A tryptophan, next in sequence to two acidic residues, marks the largely helical binding site on this target, a phage tail assembly protein from Avibacterium.

Target sequence, possibly a single domain of the protein: MSKQTEQPSNRIKLSRPITLGSGDLLEEVTVRRVTAGDHRKAAARCKNDPVATEYAVMAMVSGLQQEDFDALDWEDVQLIRGFLFDSAS

Starting minibinder, 66 residues: SRFIRRIVRILIRIIRRIMQISIRIIREAREEGGEGAEERRRAALEENKAAWEIYTFLLRLDSELQ

In silico complex, binder last:
Amino acid sequence: MSKQTEQPSNRIKLSRPITLGSGDLLEEVTVRRVTAGDHRKAAARCKNDPVATEYAVMAMVSGLQQEDFDALDWEDVQLIRGFLFDSAS
Amino acid sequence: SRFIRRIVRILIRIIRRIMQISIRIIREAREEGGEGAEERRRAALEENKAAWEIYTFLLRLDSELQ
């Protein structure tokens, strides 16, 4: 049965679209759940800098290269963060 | 000291919750739309930005107290 449903909560329409390094326009980000392995890889890459690690994790789960993620508007970064921590509490 | 580290971690939990609340307000305002909602979105965004500055400061302080 085909359902007319609202957009999944893991899809975030950007407040400000960005142009990726490839030249493509990005208007929406699909966010996956983070794994413990993702976090460990990000922490190691960032030499355990906690702020850099959080940015790296967000880029990873958004499917974006770090430089592309860094071009996102602040509001869109926080919407991505909200998804990662949207656990009812 | 261990006491200071515990206080810092409690503060991190509090500021994290403040950020989560501001993000929820932003999300709800985006869905609602209109001039009143736009104002609430902007105000919550400013609160979120301020809370993020405190959060990142506390994260770095916690890291240095290890």

All structures and binding effects described here were computed, and none was measured. The binder met the target with two helices. Each mutant was made from the baseline, the best design up to that point, and compared with it.

## Mutant 1: L45D

Binder Leu45, in helix 2, rested against target Glu75. Changing it to aspartate gave a predicted loss. Asp45 only grazed target Trp74, and binder Asn48 lost its packing against target Gln78. A carboxylate probably suited this acidic neighbourhood less well than a hydrocarbon side chain.

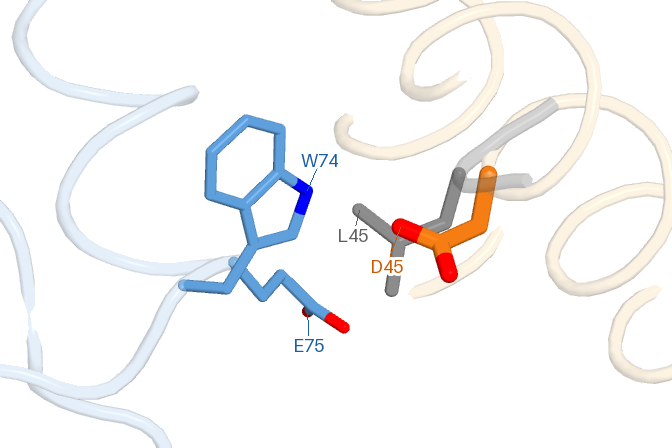
L45D beside target Trp74 and Glu75, with the old side chain gray, the new one orange and target residues blue. These views use one predicted model apiece and draw its polar contacts as dashes; the text follows the consensus of the predictions, so the two can differ.

## Mutant 2: Q20R, A50E, R60Q, S63Y

Binder Gln20 brushed target Phe85 and Ser89, while Ala50 had no lasting partner. Binder Arg60 and Ser63 lay against target Val51 and Pro50, respectively. Predicted binding was essentially unchanged, and the baseline stayed. Arg20 reached target Phe85 and Tyr63 covered target Asn48 and Pro50, but Gln60 made little contact. Gains and losses may have cancelled.

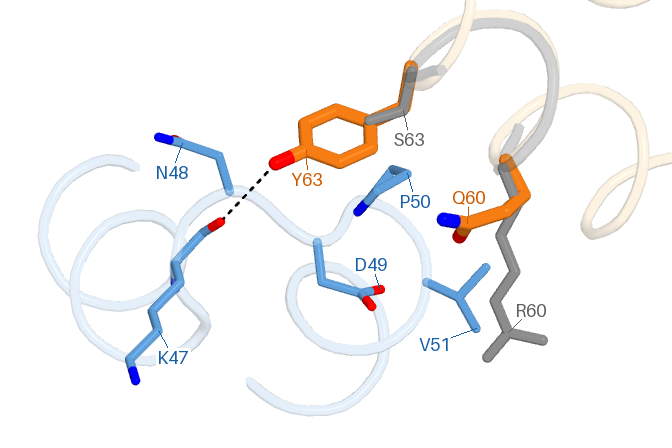
S63Y and R60Q near target Asn48, Asp49, Pro50 and Val51.

## Mutant 3: Y55Q

Binder Tyr55 leaned on target Glu54 and hydrogen-bonded to it. The predicted effect of glutamine was neutral, and the edit was not kept. Gln55 scarcely reached Glu54, while binder Met19 and Ile23 gained contact with target Arg81. The tyrosine's interactions appeared dispensable or readily offset.

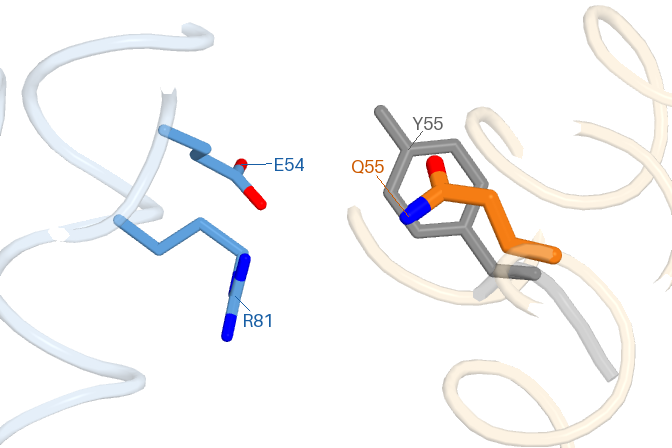
Y55Q with target Glu54 and Arg81.

## Mutant 4: M19D, T56F

Binder Met19 skimmed target Arg81, and Thr56 sat against target Val51. Together the edits brought a large predicted loss. Yet Asp19 formed a salt bridge with Arg81 and touched target Phe85, while Phe56 spread over target Val51, Glu54 and Tyr55. These added contacts did not explain the result.

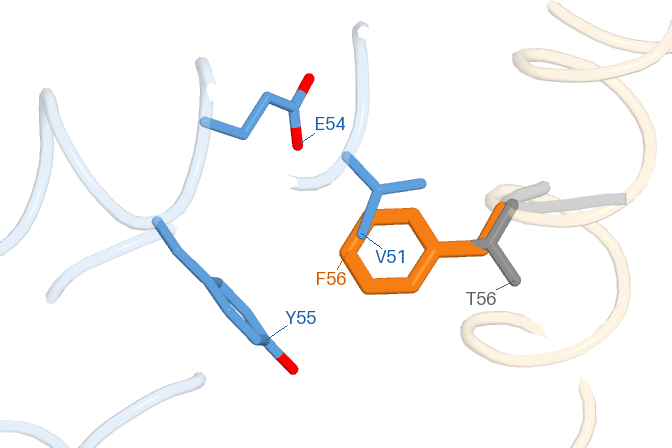
T56F with target Val51, Glu54 and Tyr55.

## Mutant 5: R30Y, L59Y

Binder Arg30, in helix 1, made a hydrogen bond to the target's Lys13 backbone, a salt bridge to its Glu75 and contact with its Leu79. Binder Leu59 touched target Pro50. This mutant was a far poorer predicted binder. It could not be placed reliably on the target, so its contacts were unknown. Losing the arginine's charge and reach was a plausible cause, though neither edit was isolated.

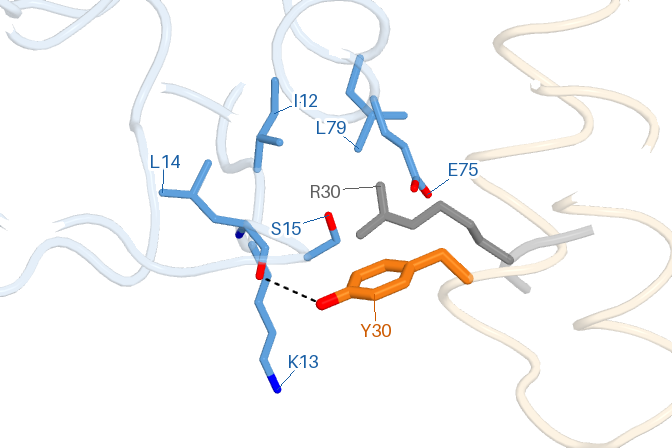
R30Y near target Lys13, Glu75 and Leu79.

## Mutant 6: R41A

From helix 2, binder Arg41 also formed a salt bridge with target Glu75. Trimming it to alanine had a strongly negative predicted effect. Ala41 held no stable contact, and nothing else shifted, suggesting that this charge pair mattered in its own right.

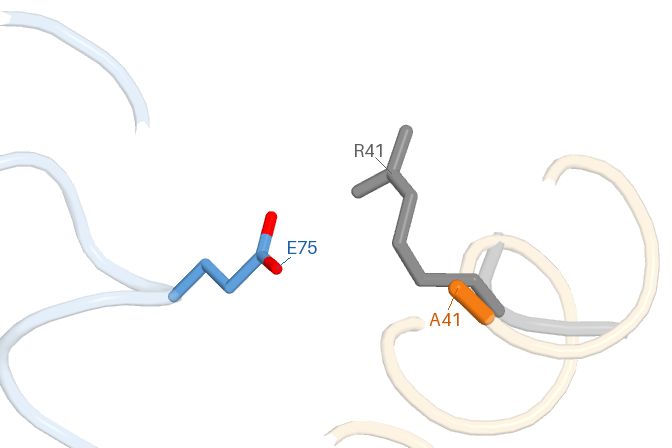
R41A opposite target Glu75.

## Mutant 7: Q20S, I23L, L45A, Y55R

Binder Gln20 had grazed target Phe85 and Ser89, and Ile23 had fitted against target Gln78 and Gly82. Binder Leu45 and Tyr55 had met target Glu75 and Glu54. The predicted loss was large. Ser20 hydrogen-bonded to target Asp86, and Arg55 paired with Glu54 close to the positive target Arg81. Leu23 exchanged Gly82 for target Leu79, and Ala45 hardly reached Glu75. Poorer nonpolar packing may have outweighed the new polar contacts.

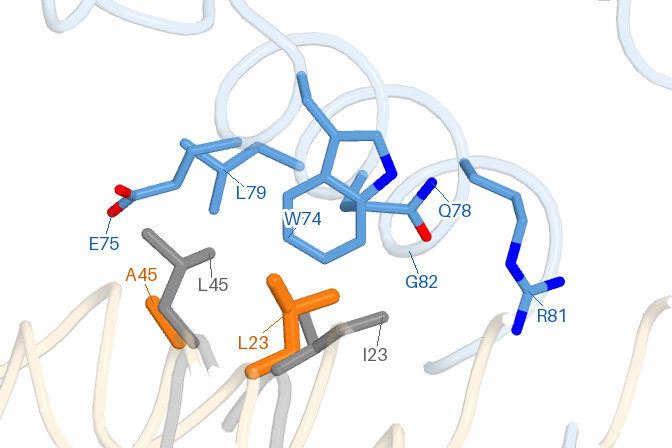
I23L and L45A among target Glu75, Gln78, Leu79 and Gly82.

## Mutant 8: R30W, K49W, W52N, Y55L

Binder Arg30 linked target Lys13, Glu75 and Leu79, and Lys49 just reached target Trp74. Binder Trp52 nestled among target Tyr55, Trp74 and Arg81, while binder Tyr55 bonded to target Glu54. A much poorer predicted binder resulted. Trp30 lay against target Ser15, Trp49 and Asn52 touched Trp74, and Leu55 had no partner. Loss of the Arg30 network probably contributed, perhaps with the reduced packing at position 52.

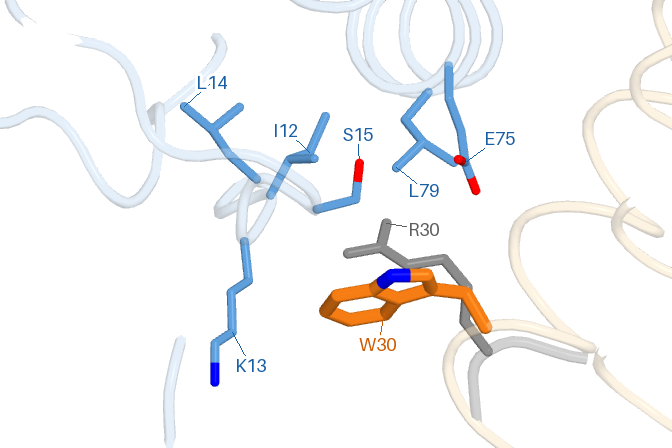
R30W near target Lys13, Ser15, Glu75 and Leu79.

## Mutant 9: R41P

Proline replaced binder Arg41, the salt-bridge partner of target Glu75. The predicted effect was negative. Like alanine, proline made no lasting contact, again implicating the missing charge pair. The contacts did not show why proline, usually disruptive in a helix, cost less than alanine.

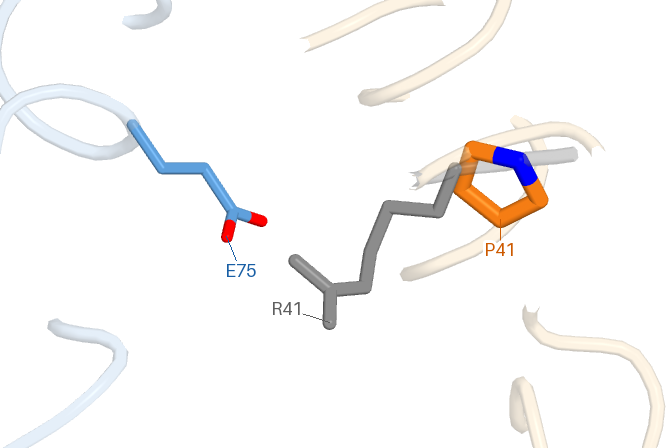
R41P opposite target Glu75.

## Mutant 10: I23V, Y55W

Binder Ile23 covered target Gln78 and Gly82, and binder Tyr55 hydrogen-bonded to target Glu54. The pair of edits produced a predicted loss. Both new residues kept the same neighbours, but the hydrogen bond vanished and binder Ser63 left target Pro50. Since Y55Q had tolerated those same losses, the shorter valine or the bulky tryptophan seemed a likelier cause.

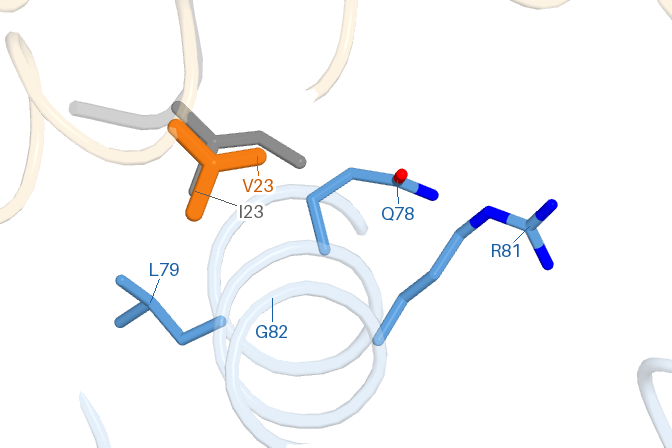
I23V beside target Gln78 and Gly82.

## Mutant 11: Q20H, R30W

Binder Gln20 lay at the edge of target Phe85 and Ser89, whereas Arg30 engaged target Lys13, Glu75 and Leu79. Replacing both gave a large predicted loss. His20 hydrogen-bonded to target Asp86, but Trp30 merely leaned on Lys13. An aromatic ring apparently could not substitute for the arginine's salt bridge and backbone bond.

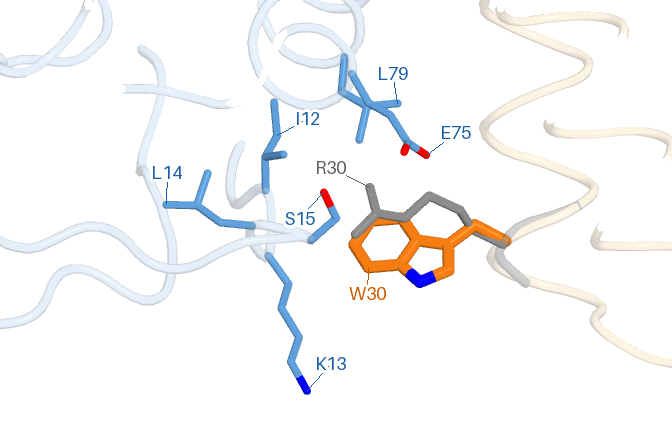
R30W with target Lys13, Glu75 and Leu79.

## Mutant 12: R16A, R30K, Y55M, S63D

Binder Arg16 had no regular partner, while Arg30 held target Lys13, Glu75 and Leu79. Binder Tyr55 and Ser63 met target Glu54 and Pro50. The mutant was a poorer predicted binder. Lys30 kept the backbone bond and added one to target Ser15, but lost Glu75 and Leu79. The other new residues made no stable contact. Positive charge alone may have been insufficient at position 30, although the accompanying edits clouded that inference.

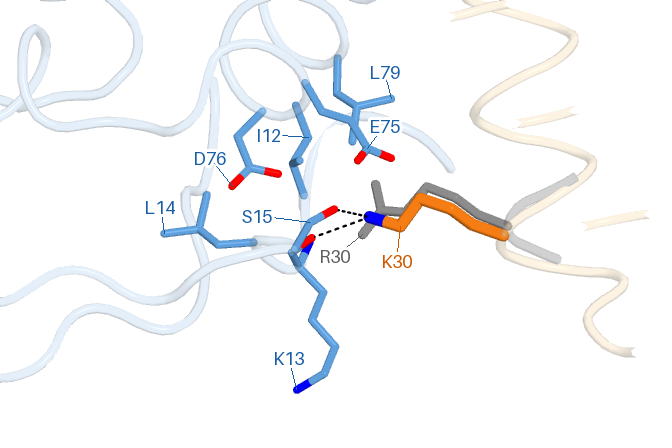
R30K near target Lys13, Ser15, Glu75 and Leu79.

## Mutant 13: W52H

Binder Trp52, in helix 2, pressed against target Tyr55, Trp74 and Arg81. Histidine delivered a predicted gain, and this mutant became the baseline. His52 retained Trp74 and hydrogen-bonded to Arg81. Binder Met19 and Tyr55 also gained packing against target Arg81 and Phe85, respectively. The smaller ring, able to accept a hydrogen bond, probably suited this partly aromatic, partly charged patch.

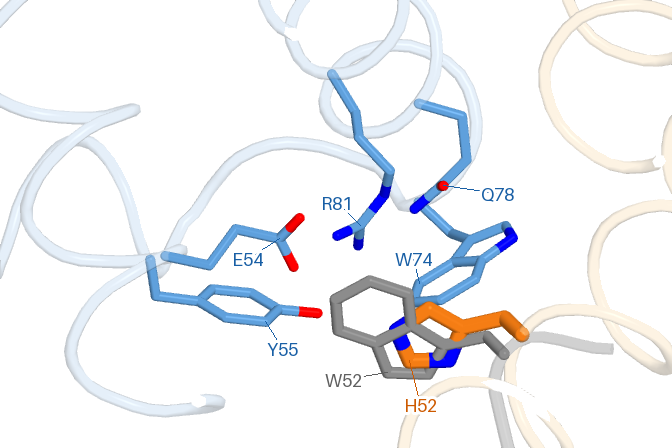
W52H among target Tyr55, Trp74 and Arg81.

## Mutant 14: N48L, S63H

In the new baseline, binder Asn48 touched target Gln78 and Ser63 touched target Pro50. The predicted effect was positive, so both edits were carried forward. Leu48 spanned target Trp74 and Gln78, while His63 reached target Asn48 as well as Pro50. Target Asp86 gained a hydrogen bond from binder Gln20 but lost a salt bridge with binder Arg27. Broader packing by either new residue may have outweighed the contacts lost elsewhere.

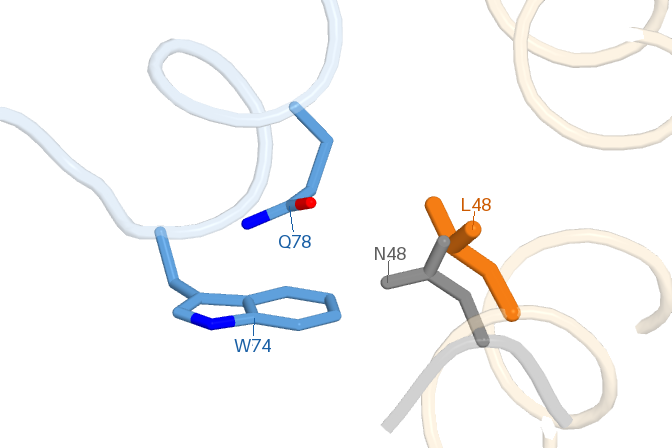
N48L beside target Trp74 and Gln78.

## Mutant 15: I23V, R27L, R41S, Y55F

Binder Ile23 covered target Gln78, Leu79 and Gly82, and Arg27 grazed Leu79. Binder Arg41 paired with target Glu75, and binder Tyr55 engaged target Glu54 and Phe85. A large predicted loss followed. Leu27 settled against Leu79, but Val23 lost Gln78, Phe55 lacked the hydrogen bond to Glu54, and Ser41 had no partner. Given R41A, the broken salt bridge was the leading suspect.

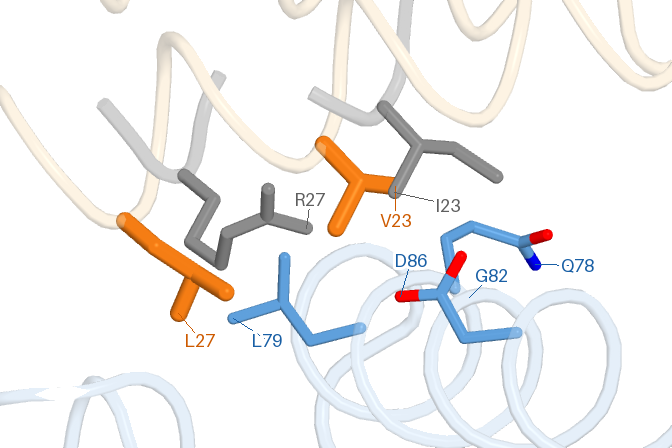
I23V and R27L near target Gln78, Leu79, Gly82 and Asp86.

## Mutant 16: I23V, L48K

Binder Ile23 lay over target Gln78, Leu79 and Gly82, and Leu48 over target Trp74 and Gln78. The predicted effect was strongly negative. No dependable binding arrangement emerged, leaving no contacts to interpret. Shortening one nonpolar side chain and giving the other a charge may have undermined the packing around Gln78.

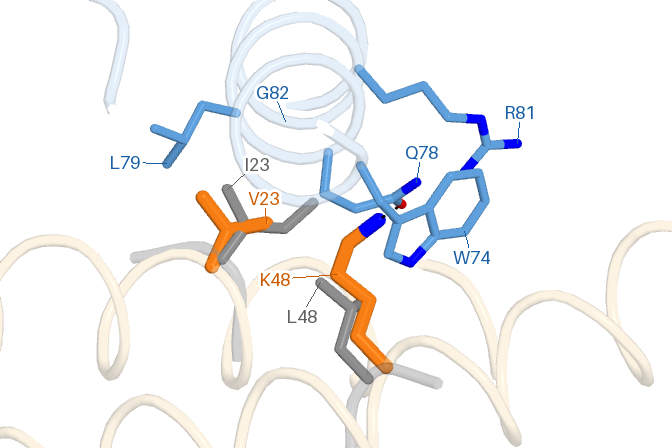
I23V and L48K with target Trp74, Gln78, Leu79 and Gly82.

## Mutant 17: H52W, F57P

Binder His52 touched target Trp74 and bonded to target Arg81, while Phe57 made no consistent contact. The edits yielded a poorer predicted binder. Trp52 reached target Val51, Tyr55, Trp74 and Arg81, but without the hydrogen bond. This agreed with the earlier preference for histidine, though proline may also have strained helix 2.

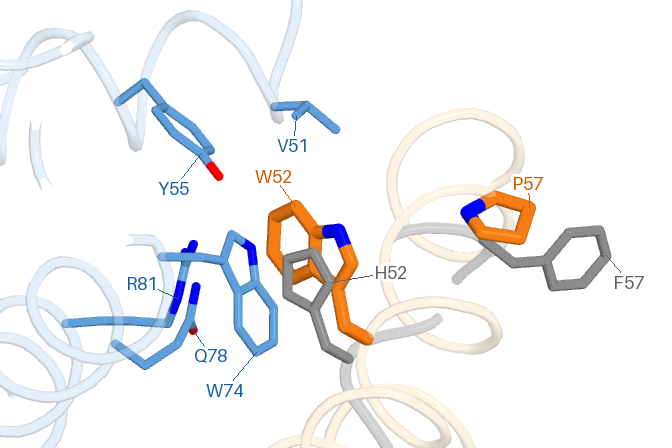
H52W and F57P with target Val51, Tyr55, Trp74 and Arg81.

## Mutant 18: E28R, K49R, Y55R, R60Y

Binder Glu28 had no stable partner, and Lys49 rested on target Trp74. Binder Tyr55 engaged target Glu54 and Phe85, and Arg60 touched target Val51. The combination gave a predicted gain and became the baseline. Arg28 remained free, and Arg49 kept Trp74. Arg55 retained Phe85 and formed a salt bridge with Glu54, despite the nearby target Arg81. Tyr60 hydrogen-bonded to target Asp49 and lay along target residues 49 to 51, while binder Arg24 paired with target Asp86. The wider packing and new charge pairs probably helped, but no edit could be credited alone, and Arg55 had also appeared in mutant 7.

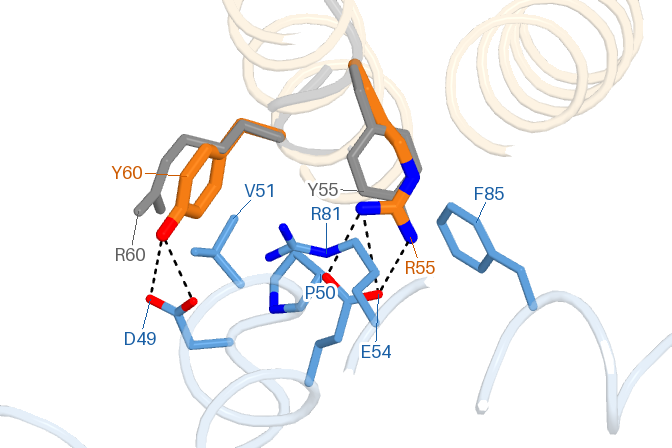
Y55R and R60Y near target Asp49, Pro50, Val51, Glu54, Arg81 and Phe85.

## What the predictions favored

Mutant 18 was the best design, a far better predicted binder than the start. It carried E28R, N48L, K49R, W52H, Y55R, R60Y and S63H.

Final sequence: SRFIRRIVRILIRIIRRIMQISIRIIRRAREEGGEGAEERRRAALEELRAAHEIRTFLLYLDHELQ

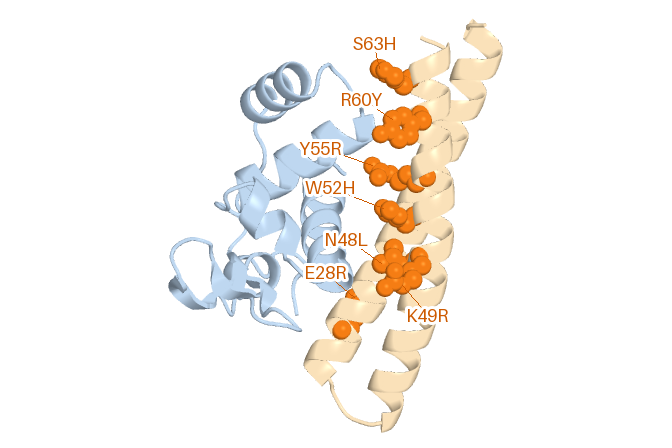
The final complex, with the target pale blue, the binder pale orange and side chains changed from the start as orange spheres.

The predictions favored arginines at binder positions 30 and 41, both paired with target Glu75. The evidence was direct for Arg41, whereas Arg30 was only replaced alongside other edits. They also favored substantial aliphatic side chains, binder Ile23, Leu45 and Leu48, along the target helix from Trp74 to Gly82. At binder position 52, histidine was preferred to tryptophan beside target Trp74, although its hydrogen bond was absent from the final model.

With less certain individual support, they favored rings at binder positions 60 and 63 around target Pro50, and arginines facing target Glu54 and Asp86. The changes to avoid were removing either arginine at Glu75, placing an acid at binder position 45 and, on the evidence of combined edits, shortening Ile23 or putting a charge at position 48.